Sequence changes in a minibinder against a RidA family protein

The target is a RidA family protein from Pseudomonadota: MPIQIVNTRNVPPTSFPPGIRVSADMGFLFLSGVTARPLDLDADADFDYPDDLNEQTRMMLENIQQVLDEAGITWRDVIKITRFYTERGGNSVVAEFLDGWNPCTTTLGVDELPDAGAKIMYDVIAVAPQG

The starting minibinder, our first template, is: RPRYQLEDFTPADLERLAEKVAEDLVEYFSQYPGVTVSGVEDRVTFKGIENGILIYTVKKVRFEWENLKGEKRTAERDFTAYLNPDKGRLSLLD

The two are predicted to dock like this:
């Protein structure tokens, strides 16, 4: 069953789809919140986040890419992203990685993220058929 | 390979790519059944380049569609368009 965009006819079209439907027989992959923090660091290790939002965005997307690769899926299998920002930006890097794919997206501005220095975090849901 | 810089594009290149942005924007919304898109040809403005990605704004893109009650509806929306010159793919992000 393919990923299916669900567009509501009560609102004008938007850049992100209002909904995505998937078949119940697809597998799901839920990622824990991902920042620029390297995936292989111990949970209590200190990490010095770069000041540059574009650099943090790139590192975060590379981390997500590693998880997608391990699961044998691509960005086009991602169906929902929740984006948390302490400051706005990074979309040029996002465009490089997602390359025209827009999953359902929620964006929130927050005062701070749990790690000091973190400026961006994504919460990602994808479909990942079981092998 | 180094990321593209503004100096890699002539003004003619940027105009040609603005026409591509307009075409790709119409194509993007063609995947939405029952939606007609217009009014894009002269409303694409180059804003800059960041991380090798071209950034354009497209103002007052016109949509026509039919709502759940069968009533014809119209709207205008502005978009920021990100064009990857390597792959030629358009992203609409906010």
């Amino acid at each position: 069953m393919p990923i299916q965009i669900v567009n509501t006819r009560n609102v004008p079209p938007t850049s992100f789809p209002p909904g995505i439907r998937v078949s119940a027989d697809m597998g799901f992959l839920f990622l824990s919140g991902v920042t620029a923090r390297p995936l292989d660091l111990d949970a209590d290790a200190d990490f010095d986040y770069p000041d540059d939002l574009n650099e943090q965005t790139r590192m975060m997307l590379e981390n997500i890419q590693q998880v997608l690769d391990e699961a044998g899926i691509t960005w086009r299998d991602v169906i929902k992203i929740t984006r948390f920002y302490t400051e706005r930006g990074g979309n040029s890097v996002v465009a490089e990685f997602l390359d025209g794919w827009n999953p359902c997206t929620t964006t929130l501005g927050v005062d701070e993220l749990p790690d000091a220095g973190a400026k961006i975090m994504y919460d990602v849901i994808a479909v990942a058929p079981q092998g | 390979r180094p990321r593209y810089q503004l100096e890699d594009f002539t003004p003619a290149d940027l105009e040609r790519l603005a026409e591509k942005v307009a075409e790709d924007l119409v194509e993007y919304f063609s995947q939405y059944p029952g939606v007609t898109v217009s009014g894009v040809e002269d409303r694409v403005t180059f804003k800059g380049i960041e991380n090798g990605i071209l950034i354009y704004t497209v103002k007052k893109v016109r949509f026509e569609w039919e709502n759940l009650k069968g009533e014809k509806r119209t709207a205008e929306r502005d978009f920021t368009a990100y064009l990857n010159p390597d792959k030629g793919r358009l992203s609409l992000l906010d």

Every structure and effect described here comes from computer prediction, and none is measured.

What does R3E+L90V+S91H do, when binder R3 lies near the target's like-charged R58, L90 grazes target G100, and S91 touches target A95 and hydrogen-bonds to the G100 backbone? Predicted binding is about the same, so the template stays. H91 rests against target A95 and L98, while E3 has no steady partner. Two salt bridges to target D99 disappear, so gains and losses may cancel.

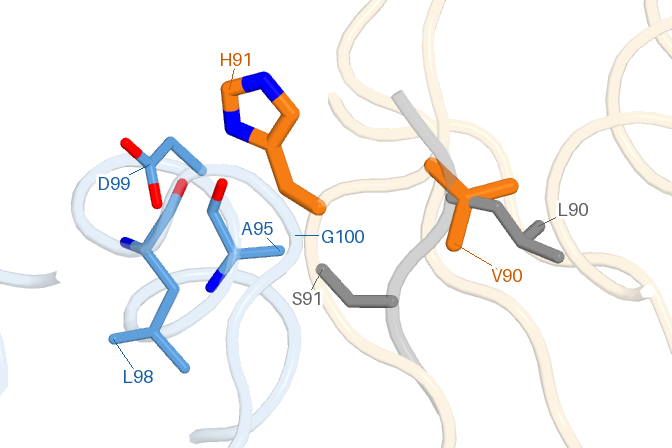
S91H+L90V near target A95, L98, D99 and G100, with old side chains gray, new ones orange and target residues blue. These views use one predicted model apiece and draw its polar contacts as dashes; some don't hold up in repeat predictions, and the text doesn't count them.

How does R3Q+L68F+N84I fare, given that binder L68 leans on target R9 and N10, and N84 brushes target D99? This mutant is predicted to bind worse. F68 keeps only the N10 contact, and elsewhere binder N51 and D94 lose polar links. No single substitution can be blamed.

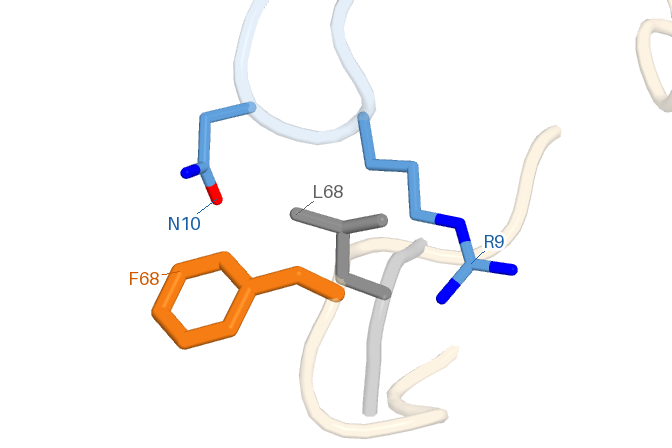
L68F beside target R9 and N10.

What about E50D+F63L+Y82H, where binder E50 hydrogen-bonds to target S92, F63 touches target P13, and Y82 covers N91, S92 and A95 on a target helix? The prediction hardly moves, and the template is kept. All three replacements retain their partners, and D50 adds a bond to target N54, suggesting some tolerance for related side chains.

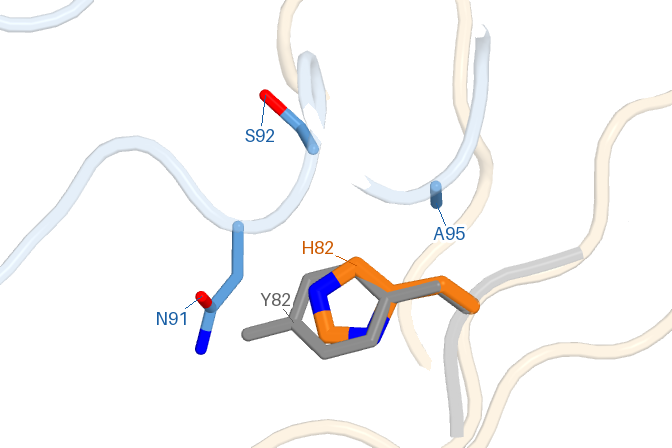
Y82H with target N91, S92 and A95.

Binder Y28 bonds to target S15 and N102, S91 to target G100, and D94 to target R83 and N91, so what follows from Y28F+S91L+D94Y? It is predicted to bind far worse. The binder cannot be placed reliably, leaving no new contacts to interpret. Removing two hydroxyls and an acidic side chain together may cost too much.

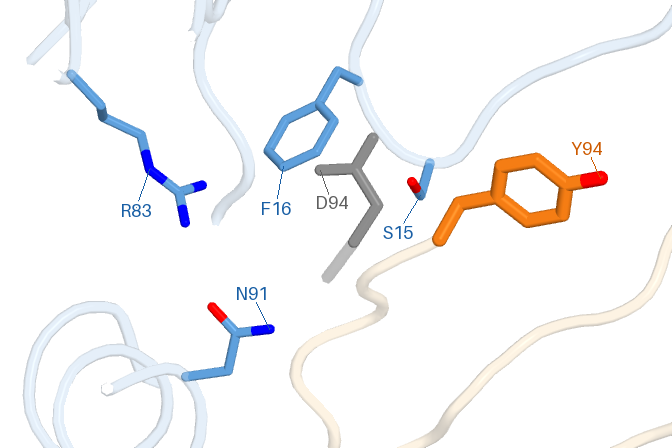
D94Y with target S15, F16, R83 and N91.

What happens with V35I+L68D, at binder loop positions that touch target P13 and target R9 and N10, respectively? The mutant is predicted to bind better and becomes the template. I35 still meets P13, while D68 hydrogen-bonds to N10. A carboxylate may suit this polar stretch better than leucine, though neither substitution is tested alone.

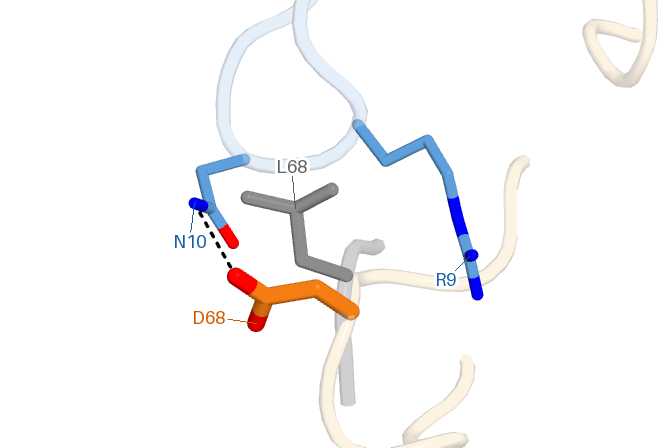
L68D beside target R9 and N10.

How does K87N+L93H turn out, when binder K87 forms a salt bridge with target D99 and L93 nestles among target F16, N91, V94 and A95? Far worse binding is predicted. N87 still bonds to D99, but H93 keeps only target N91, and binder D94 loses its backbone bonds to target R83 and N91. Polar histidine probably fits this largely nonpolar patch poorly.

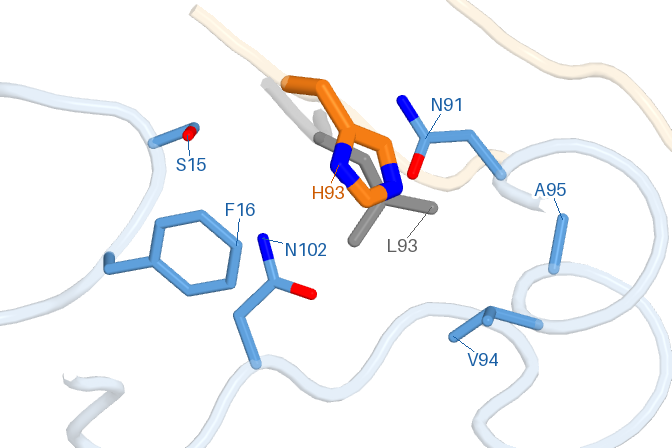
L93H among target F16, N91, V94 and A95.

What if K87Y+R89F replaces both binder residues that pair with the charge of target D99? This mutant is predicted to bind far worse. Y87 has no lasting contact, and F89 merely lies against D99. Lost charge pairing is a plausible cause but an incomplete one, since the first mutant loses both bridges without a net penalty.

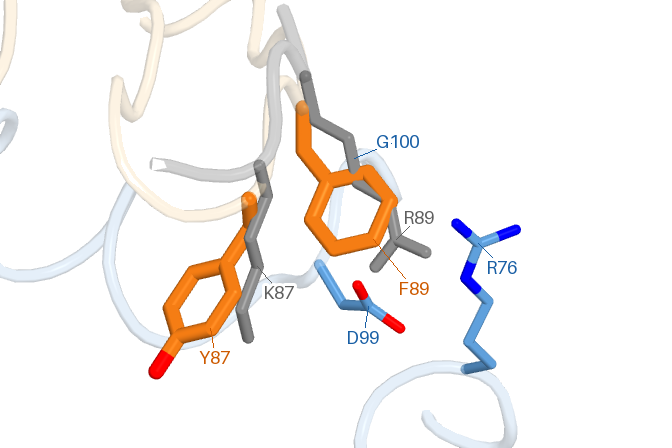
K87Y+R89F near target R76, D99 and G100.

And Y28H+R77H+S91I, whose original residues hydrogen-bond to the target backbone at S15, P13 and G100, respectively? The prediction is for worse binding. H28 loses steady contact, H77 keeps only target P12, and I91 touches target A95, L98 and N102. The added packing apparently fails to repay three lost backbone bonds.

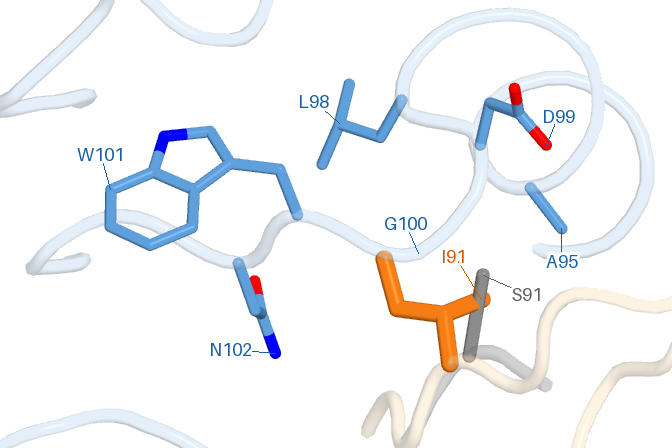
S91I with target A95, L98, G100 and N102.

Where does N51A+D68N+F79K lead, with binder N51 bonded to target S92, D68 bonded to target N10, and F79 skimming target T14 and S15? It is predicted to bind worse. K79 gains a hydrogen bond to S15, but A51 and N68 make none, and binder R77 and D94 each lose one. The losses probably outweigh the gains.

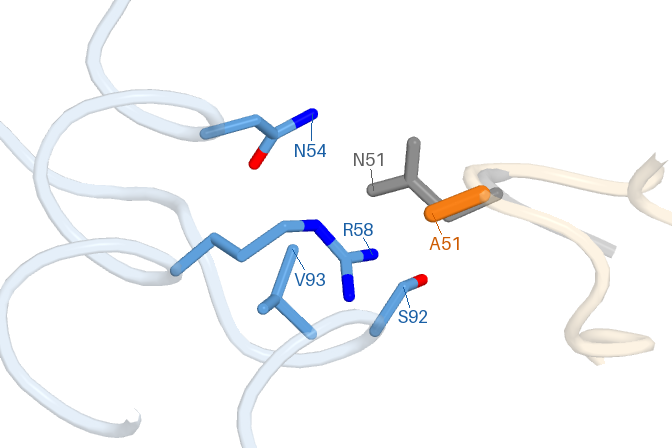
N51A near target N54, R58, S92 and V93.

What comes of F79L+L92F+L93F, given that binder L92 meets target S15 and N102, next to L93 on its nonpolar patch? Predicted binding is worse. F92 takes over target N91, V94 and A95, F93 turns to S15 and N102, and L79 hardly makes contact. The swap suggests that bulky rings shift the strand, which could explain why binder D94 loses its backbone bonds.

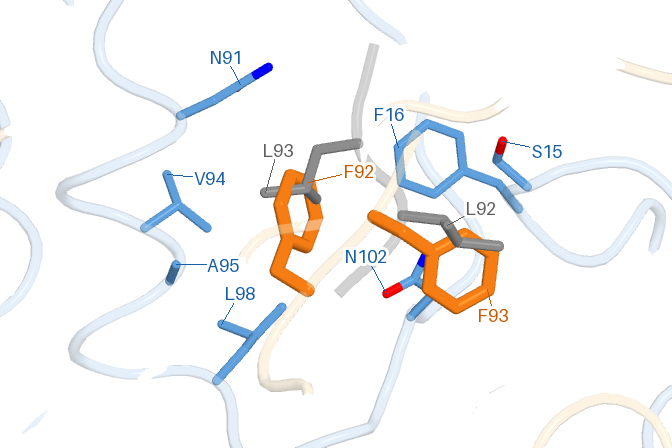
L92F+L93F among target S15, N91, V94, A95 and N102.

How about I35V+F79Y+S91N, altering the binder's contact with target P13, its faint touch on target T14 and S15, and its bond to target G100? This mutant is predicted to bind better and is the new template. V35 only grazes P13, but Y79 hydrogen-bonds to that residue's backbone, and binder N91 bonds to the backbones of target G100 and W101. These added bonds plausibly account for the gain.

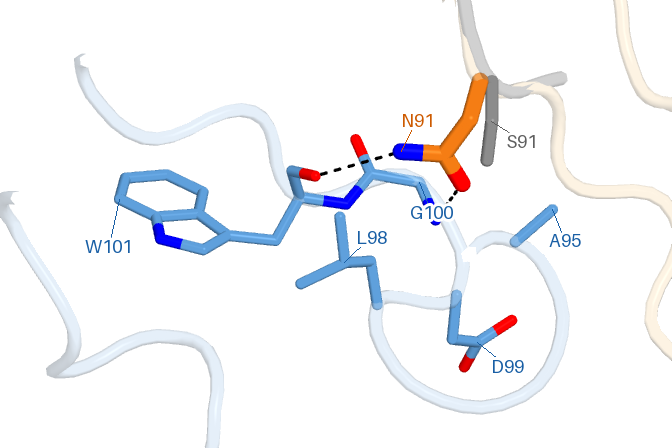
S91N with target A95, G100 and W101.

What does F63L+Y79T do to the template, in which both binder rings engage target P13? Worse binding is expected. L63 still touches P13, whereas T79 has no steady partner. Because F63L appears earlier in a neutral mutant, the likelier cause is that threonine is too short to make tyrosine's hydrogen bond.

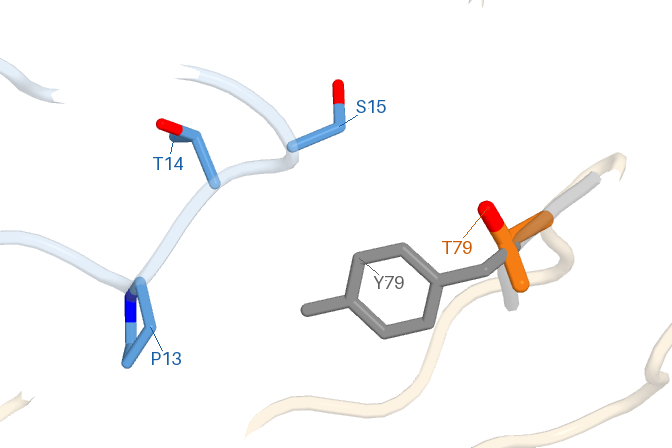
Y79T beside target P13, T14 and S15.

What of E23K+Y28L+K87T, when binder E23 has no steady contact, Y28 hydrogen-bonds to target T14, S15 and N102, and K87 now only brushes target D99? The mutant is predicted to bind better and takes over as template. T87 hydrogen-bonds to D99, while neither K23 nor L28 holds a contact. Binder Q31 and P33 gain backbone bonds to target N7 and N10, so a resettling against that loop may offset the loss of tyrosine's bonds.

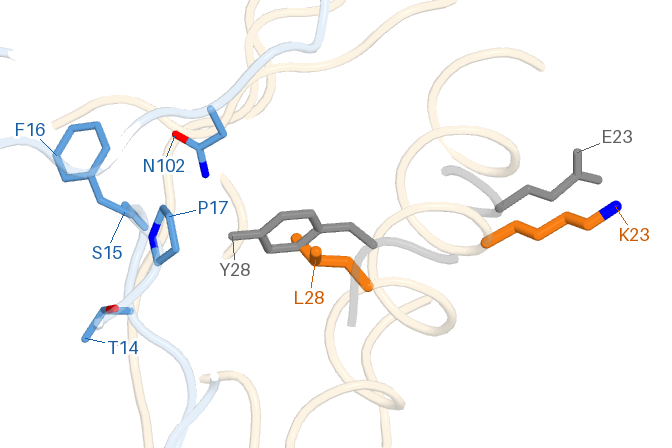
E23K+Y28L, shown with target T14, S15 and N102.

What results from L90V+L93D+D94L, which exchanges the binder leucine on the nonpolar patch and the aspartate paired with target R83? It is predicted to bind far worse. L94 moves onto target N91, V94 and A95, D93 makes only a backbone bond to target S15, and V90 stays marginal. The patch seems to favor leucine, at the expense of the R83 salt bridge.

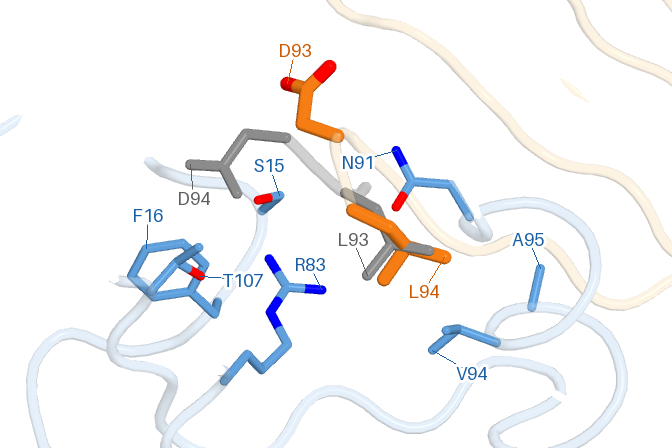
L93D+D94L among target S15, R83, N91, V94 and A95.

How does N51M+R89Y+L93I compare, changing the binder's hydrogen bond to target S92, its salt bridge to target D99 and that same leucine? The model has it binding far worse. M51 makes only glancing contacts, Y89 touches target D99 and G100 without a charge pair, and I93 misses target F16. Leucine's shape may matter, but any of these losses could contribute.

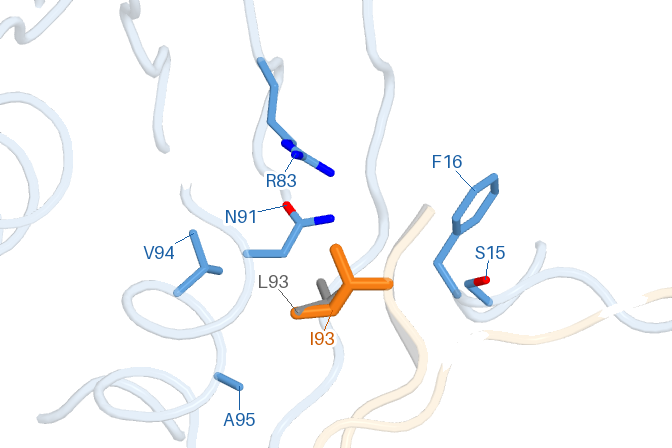
L93I with target F16, N91, V94 and A95.

What happens with Q5P+Y32F+N91V, where binder Q5 has no steady partner, Y32 bonds to target N7 and touches target P13 and P18, and binder N91 bonds to target G100 and W101? Far worse binding is predicted, and no dependable arrangement of the complex emerges. Lost side-chain hydrogen bonds or a proline-stiffened loop could be responsible, but there are no contacts to check.

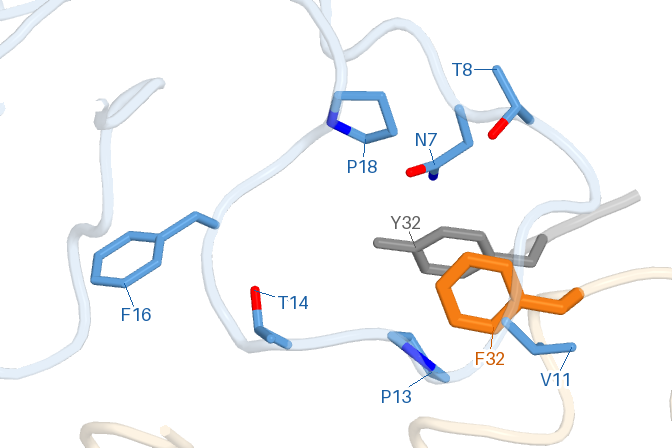
Y32F near target N7, P13 and P18.

The best design overall carries E23K+Y28L+L68D+F79Y+K87T+S91N and is predicted, with a confident interface, to bind far better than the start: RPRYQLEDFTPADLERLAEKVAKDLVELFSQYPGVTVSGVEDRVTFKGIENGILIYTVKKVRFEWENDKGEKRTAERDYTAYLNPDTGRLNLLD

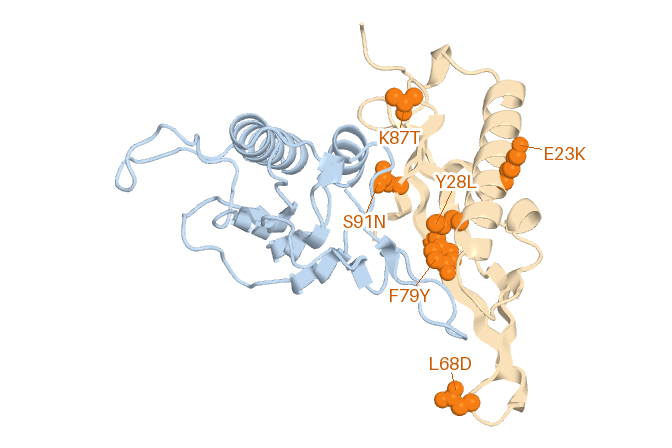
The final complex, with the target pale blue, the binder pale orange and side chains that differ from the start as orange spheres.

What, then, does this target want from a binder? Since substitutions always come in groups, each preference is an inference. The predictions favor a binder ending in leucine at 93, against target F16, V94 and A95, and aspartate at 94, beside target R83. They favor arginine at 89 and a hydrogen-bonding residue such as threonine at 87 for target D99, with asparagine at 91 reaching the target backbone at G100 and W101. Along the target loop from N7 to P13, they favor binder Y32, R77 and Y79, long side chains that both pack and hydrogen-bond, supported by F63 and W65.

The predictions argue against replacing binder L93, even with isoleucine, and against aromatic residues at 89, purely nonpolar ones at 51 or 91, or a short side chain at 79.